Mutating a nanobody against small archaeal modifier protein 2

The target, small archaeal modifier protein 2 from an unclassified Methanothrix (possibly one domain of it), has the sequence: MAVVEATLVKGKEETRKSVCLPDGATYYDLLDALQVNSETVMVLRDGQPVPEDDRIGPGSIRILQVVSSG

The starting nanobody has the sequence: QVQLQESGGGLVQAGSSLRLACAATGSLSSFYAVGWYRQAPGKQRGMVAIIDKGGSTVYADSVKGRFTISRDNAKNTVYLQMNSLKPEDTATYYCHATDSPYIILNDPGPDYWGQGTQVTVSS

Folding the sequences together gives this model.
């Protein structure tokens, strides 16, 4: 198991979460653990979008809420 | 119903060692993970160390090299060996056991917690 740190970004608010996950976990598993709807966010690794079914790799993780304001 | 009981806390001087124990009324080896968390007054509860079913461990950066989590399945007990204690280690220490493979470290869930044991480290 490993600790994964991610920043949830919602508008101007940033929330840091630390999650312990099994080895081989995907970004989808991370979103599931955080109870985040994967259809409402974009996952960035070092600023670059990643497919949520990719295995979590090294780098900083940001989870951006992408829902419309209206 | 599983109940957890921590022991081994106390008042010690900086540089001392303590060993905490977490015992259970049910089998601890059946949980996905057992961990130690601590909370000082006015602070949020934070992870100290976790050991999973397979013996894999993780530690908070602030305790790496000083604290060791271990499991003794024959005694149905999880230990936290705390060496080189500092005043910053002063907190209530809680044992937590979970069946979830996903653990949010600052909110690991309601099941199952012990009542806590106090560790106070004087300078």
């Amino acid at each position: 198991m490993a600790v994964v740190e991610a920043t949830l970004v919602k508008g101007k608010e940033e929330t840091r979460k630390s999650v312990c996950l099994p080895d081989g976990a995907t970004y989808y598993d991370l979103l599931d653990a955080l109870q985040v709807n994967s259809e409402t966010v974009m996952v960035l690794r070092d600023g670059q979008p990643v497919p949520e079914d990719d295995r979590i790799g090294p780098g900083s993780i940001r989870i951006l809420q992408v829902v419309s304001s209206g | 119903q599983v109940q957890l009981q921590e022991s081994g806390g106390g008042l010690v001087q900086a540089g001392s060692s303590l060993r905490l124990a977490c015992a259970a009324t049910g089998s601890l080896s059946s949980f996905y993970a057992v961990g130690w968390y601590r909370q000082a007054p006015g602070k949020q509860r934070g992870m100290v160390a976790i050991i999973d079913k397979g013996g894999s461990t993780v530690y908070a950066d602030s305790v790496k090299g000083r604290f060791t989590i271990s499991r003794d399945n024959a005694k149905n007990t999880v230990y936290l060996q705390m060496n080189s204690l500092k005043p910053e280690d002063t907190a209530t220490y809680y044992c937590h056991a979970t069946d979830s493979p996903y653990i949010i470290l600052n909110d690991p869930g309601p099941d199952y917690w012990g009542q806590g044991t106090q560790v106070t480290v004087s300078s």

The site spans the target's N-terminus, a strand carrying Ser18 and Cys20, the loop residue Pro22, and helical residues from Asp29 to Leu34. The binder meets it with its CDR2 and CDR3 loops. Numbering is sequential along each chain and follows no antibody scheme. All structures and outcomes here are computed, not measured.

Problem: Could you tell me whether I104Y, in CDR3, makes this a weaker binder?

Solution: Yes, far weaker, by prediction. The binder's Ile104 rests against target Leu34, whereas the tyrosine variant cannot be placed with confidence. The ring may be too large for this spot beside the helix. Ile104 stays.

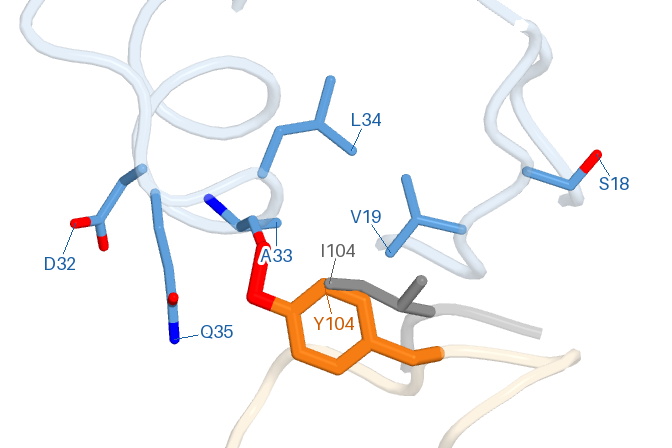
I104Y near target Ser18, Val19, Ala33 and Leu34, with the old side chain gray, the new one orange and target residues blue. Only one of the repeated predictions is pictured each time, with dashes for its possible hydrogen bonds; a bond that most other predictions lack is treated as absent in the text.

Problem: Would I103V, in CDR3, disrupt binding?

Solution: Yes, predicted binding weakens. Valine keeps isoleucine's backbone hydrogen bond with target Cys20, but the binder's Pro101 loses its contact with target Pro22. Removing a methyl group perhaps shifts the loop. Ile103 stays.

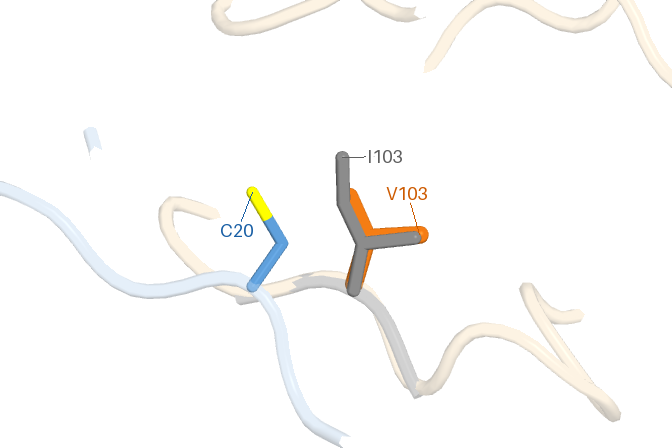
I103V beside target Cys20.

Problem: Following S56F, in CDR2, how does the binder compare with the running best?

Solution: It is predicted to bind far worse. The binder's Ser56 hydrogen-bonds to the backbone of target Met1. Phenylalanine has no hydroxyl to offer and adds much bulk, and no reliable pose emerges. Ser56 stays.

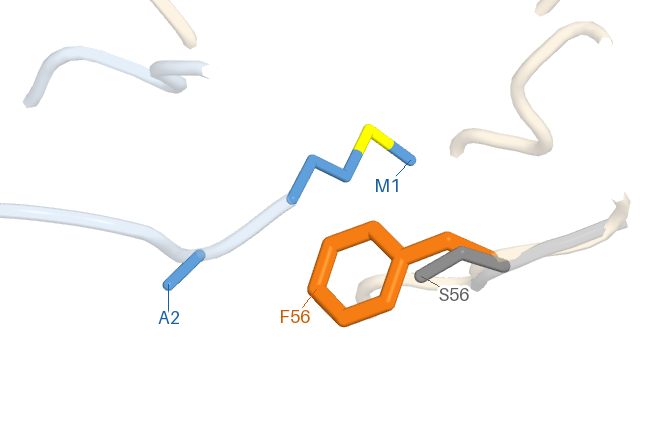
S56F laid onto the earlier design's pose, near target Met1 and Ala2.

Problem: Does P101K, in CDR3, make this a weaker binder?

Solution: Not weaker but stronger, in the prediction. Lysine lies against target Pro22 just as proline does, so the contacts do not explain the gain. Releasing proline's backbone constraint may help the loop settle. P101K joins the running best.

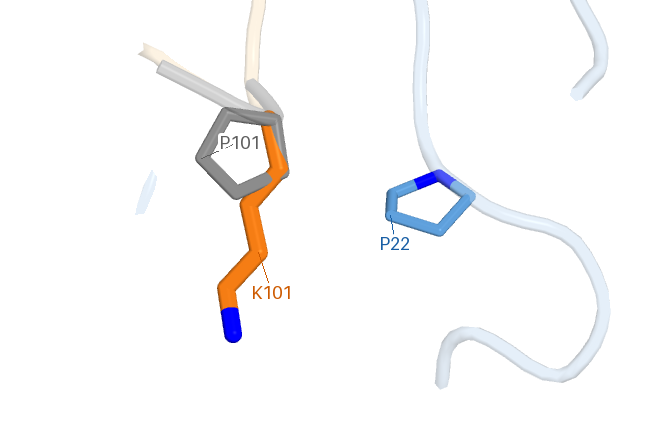
P101K beside target Pro22.

Problem: Would S56T disrupt binding?

Solution: Yes, severely, according to the model. Threonine has a hydroxyl like the one serine presents to the target's Met1 backbone, yet the variant finds no convincing placement. Even one extra methyl may crowd the site or misdirect the hydroxyl. Ser56 stays.

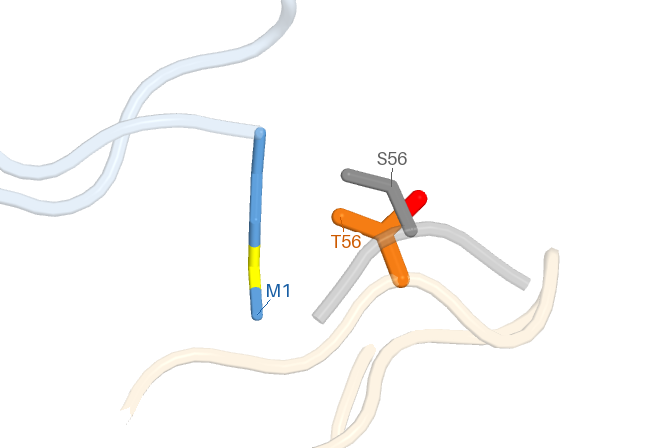
S56T beside target Met1.

Problem: After I104T, how does the binder compare with the running best?

Solution: It is expected to bind worse. In the running best, Ile104 grazes target Ser18, Val19, Ala33 and Leu34. Threonine grazes the first three but loses Leu34, and its polar hydroxyl probably suits this largely nonpolar patch poorly. Ile104 stays.

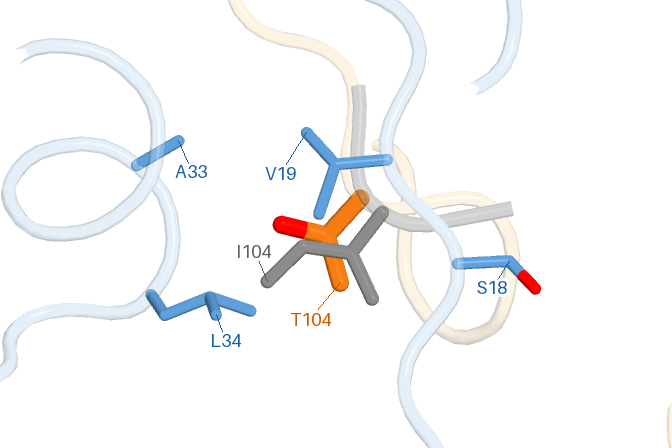
I104T near target Ser18, Val19, Ala33 and Leu34.

Problem: I wonder whether I103L makes this a weaker binder?

Solution: Yes, a much weaker one, as modelled. Isoleucine pairs its backbone with target Cys20, while with leucine the pose is uncertain. The two are isomers, so shape seems to matter: isoleucine branches at the beta carbon, which favors an extended, strand-like backbone. Ile103 stays.

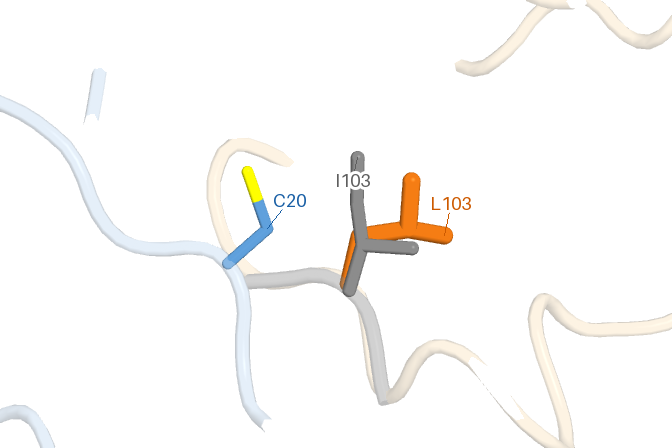
I103L beside target Cys20.

Problem: Would S56W disrupt binding?

Solution: Yes, predicted binding falls steeply. Tryptophan replaces the hydroxyl that reaches the target's Met1 backbone with a large double ring, and no dependable pose results. This again suggests a lack of room. Ser56 stays.

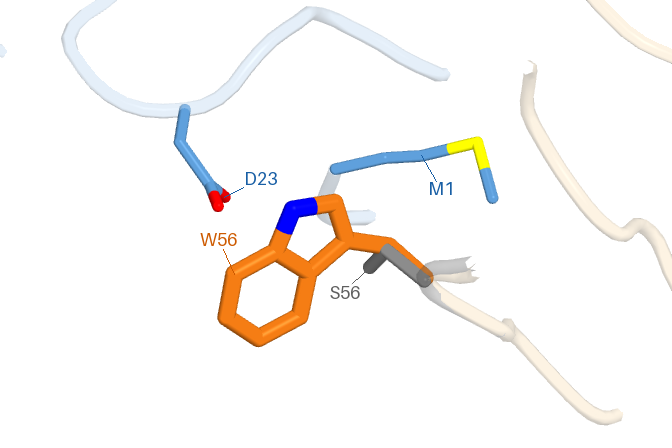
S56W laid onto the earlier design's pose, near target Met1 and Asp23.

Problem: Following L105Q, in CDR3, how does the binder compare with the running best?

Solution: Its computed binding is far worse. The binder's Leu105 nestles against target Val3 and Ser18 and shares a backbone hydrogen bond with Ser18. The glutamine variant has no trustworthy pose, plausibly because an amide cannot replace that nonpolar packing. Leu105 stays.

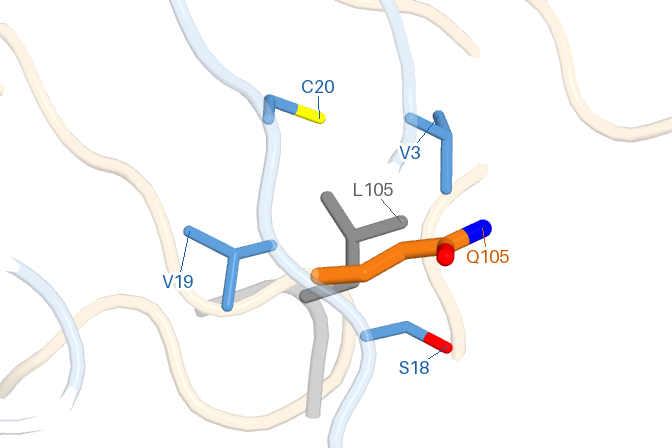
L105Q near target Val3, Ser18, Val19 and Cys20.

Problem: Does Y102N, in CDR3, make this a weaker binder?

Solution: Yes, it is predicted to be weaker. The binder's Tyr102 lies across target Leu21, Pro22, Asp29, Asp32 and Ala33, and hydrogen-bonds to Asp29. Asparagine keeps only Leu21 and Ala33. Though polar, it seems too short to reach the aspartate. Tyr102 stays.

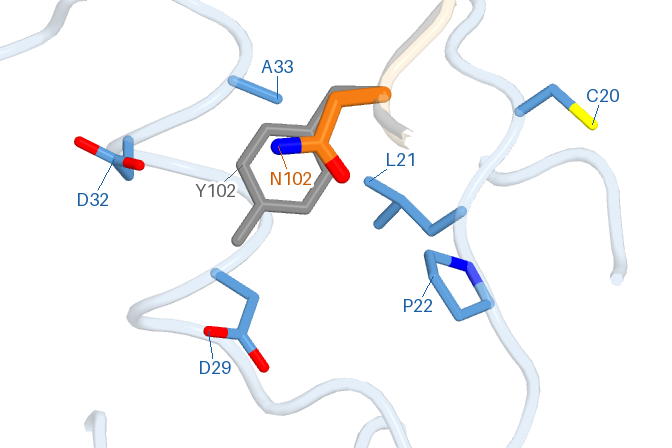
Y102N near target Leu21, Pro22, Asp29, Asp32 and Ala33.

Problem: Would I104V disrupt binding?

Solution: No, it enhances predicted binding. Like isoleucine, valine brushes target Ser18, Val19, Ala33 and Leu34, so the contacts leave the gain unexplained. Taken with tyrosine and threonine, it suggests that the spot prefers something both compact and nonpolar. I104V joins P101K in the running best.

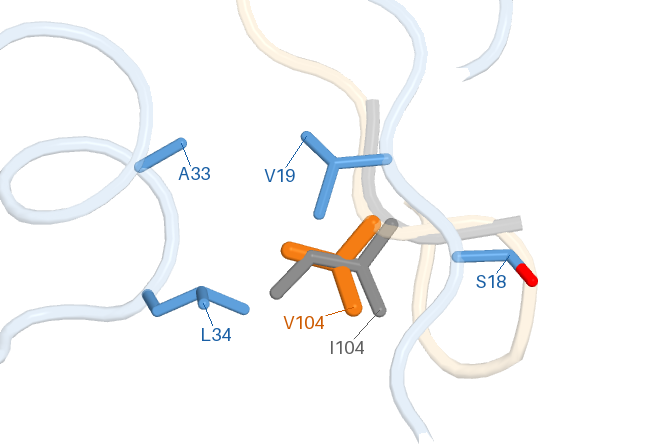
I104V near target Ser18, Val19, Ala33 and Leu34.

Problem: After D52F, in CDR2, how does the binder compare with the running best?

Solution: It is expected to bind far worse. The binder's Asp52 sits against target Met1. Aromatic rings often pack well with methionine, but this variant cannot be positioned reliably. Added bulk or the lost carboxylate could be responsible. Asp52 stays.

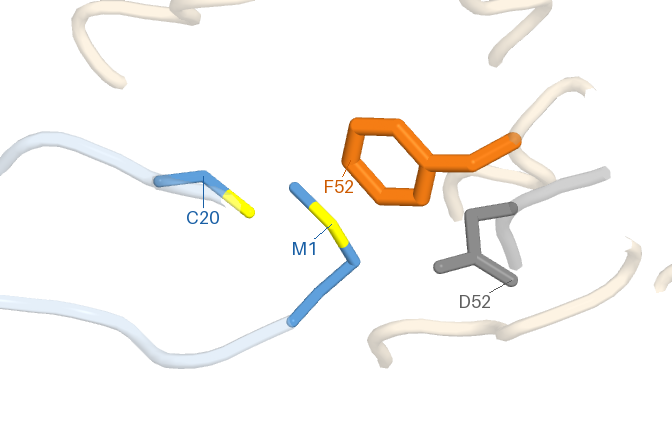
D52F near target Met1 and Cys20.

Problem: Might Y102V make this a weaker binder?

Solution: Yes, weaker in the model. Valine holds target Leu21 and Ala33 but gives up Pro22, Asp32 and Asp29, hydrogen bond included. Asparagine loses the same contacts, which points to tyrosine's reach as the missing quality. Tyr102 stays.

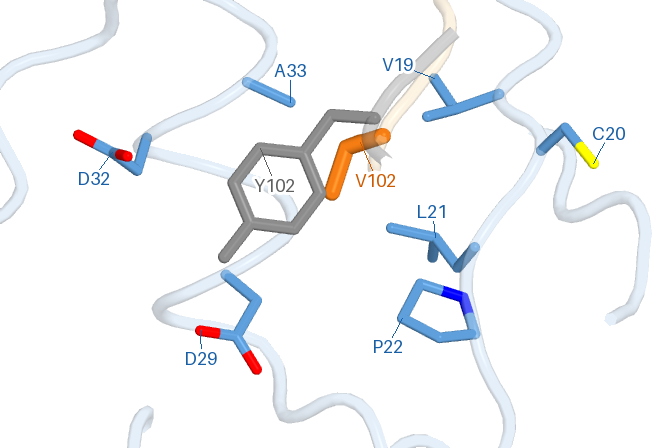
Y102V near target Leu21, Pro22, Asp29, Asp32 and Ala33.

Problem: Would L105N disrupt binding?

Solution: Yes, the predicted loss is large. Leucine covers target Val3 and Ser18, whereas asparagine leaves the binding mode unresolved. Since it is close to leucine in shape, polarity is the likely trouble, as with glutamine. Leu105 stays.

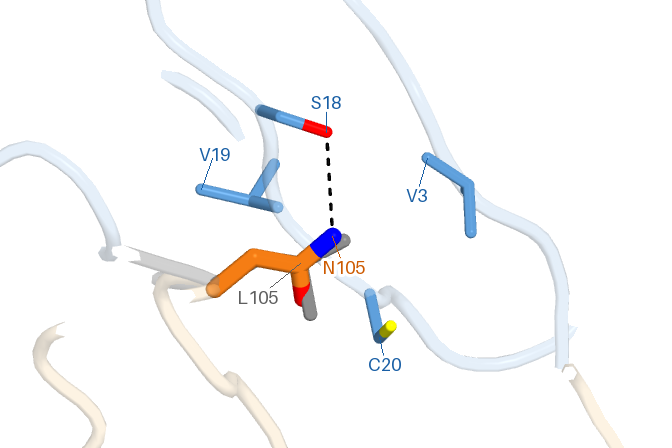
L105N near target Val3, Ser18, Val19 and Cys20.

Problem: Following I50F, in CDR2, how does the binder compare with the running best?

Solution: It is predicted to bind worse. The binder's Ile50 presses on target Met1 and Cys20, while phenylalanine only skims Met1. Binder Ile103 and Leu105 gain contact with Cys20, and Val104 with Leu34, but this apparently does not compensate. Ile50 stays.

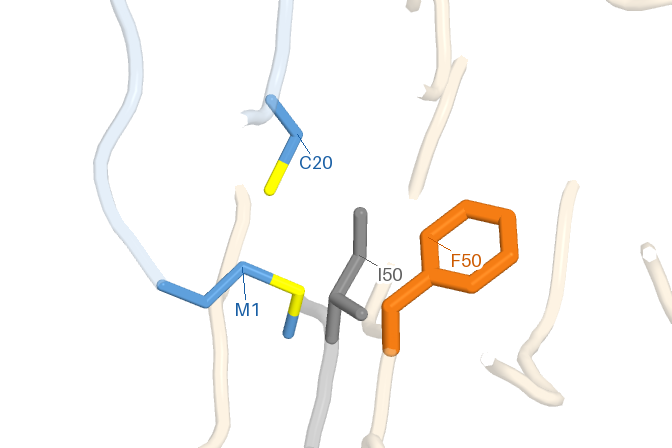
I50F near target Met1 and Cys20.

Problem: Could you say whether N106D, in CDR3, makes this a weaker binder?

Solution: Not weaker; it is predicted to be stronger. The binder's Asn106 has no lasting contact with the target, but aspartate forms a salt bridge with target Lys17. The gain probably comes from adding a complementary charge with almost no change in size. N106D joins the running best.

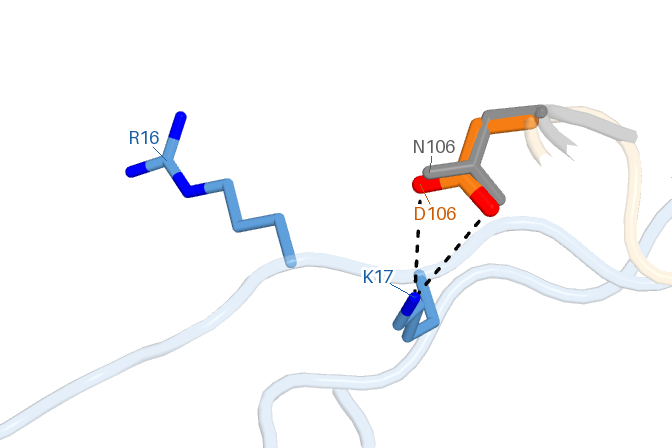
N106D near target Arg16 and Lys17.

Problem: Would I103F disrupt binding?

Solution: Yes, computed binding drops sharply. Phenylalanine keeps the backbone hydrogen bond with target Cys20 and adds packing there. However, binder Ile50 loses Cys20, Tyr102 loses target Asp32, and the hydrogen bond to the target's Met1 backbone passes from Ser56 to Asp52. The ring seems to gain its contact by disturbing both loops. Ile103 stays.

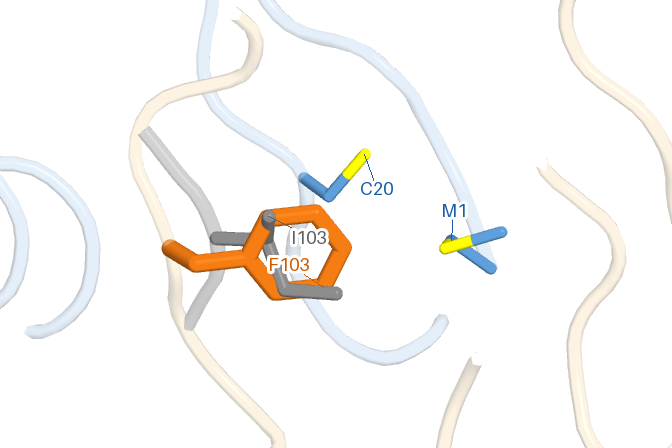
I103F near target Met1 and Cys20.

The best design overall is P101K+I104V+N106D, with a confidently modelled interface and predicted binding far better than the start: QVQLQESGGGLVQAGSSLRLACAATGSLSSFYAVGWYRQAPGKQRGMVAIIDKGGSTVYADSVKGRFTISRDNAKNTVYLQMNSLKPEDTATYYCHATDSKYIVLDDPGPDYWGQGTQVTVSS

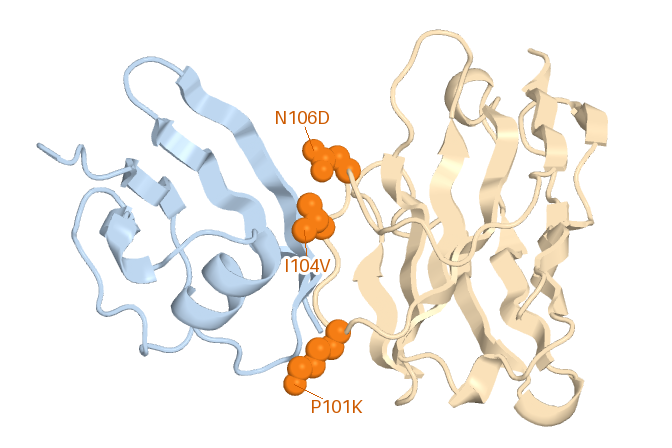
The whole final complex, with the target pale blue, the binder pale orange and the side chains that differ from the start as orange spheres.

The predictions favor a CDR3 that runs along the target's strand, with backbone hydrogen bonds from binder Ile103 to Cys20 and from binder Leu105 to Ser18. Isoleucine suits position 103 better than valine, leucine or phenylalanine, and position 105 prefers nonpolar leucine against target Val3. Position 102 wants tyrosine's long ring and hydroxyl, reaching from target Pro22 to Asp29 and the helix. Around this core, the model prefers lysine to proline at 101, compact valine at 104 against target Leu34, and aspartate at 106 opposite target Lys17.

In CDR2, the predictions favor keeping Ile50, Asp52 and Ser56 around target Met1, with serine's small hydroxyl on its backbone. Binder Val58 also packs on the target's N-terminus but is untested. The changes they disfavor are aromatic rings at binder positions 50, 52, 56, 103 and 104, even threonine at 56, polar side chains at 104 and 105, and short ones at 102.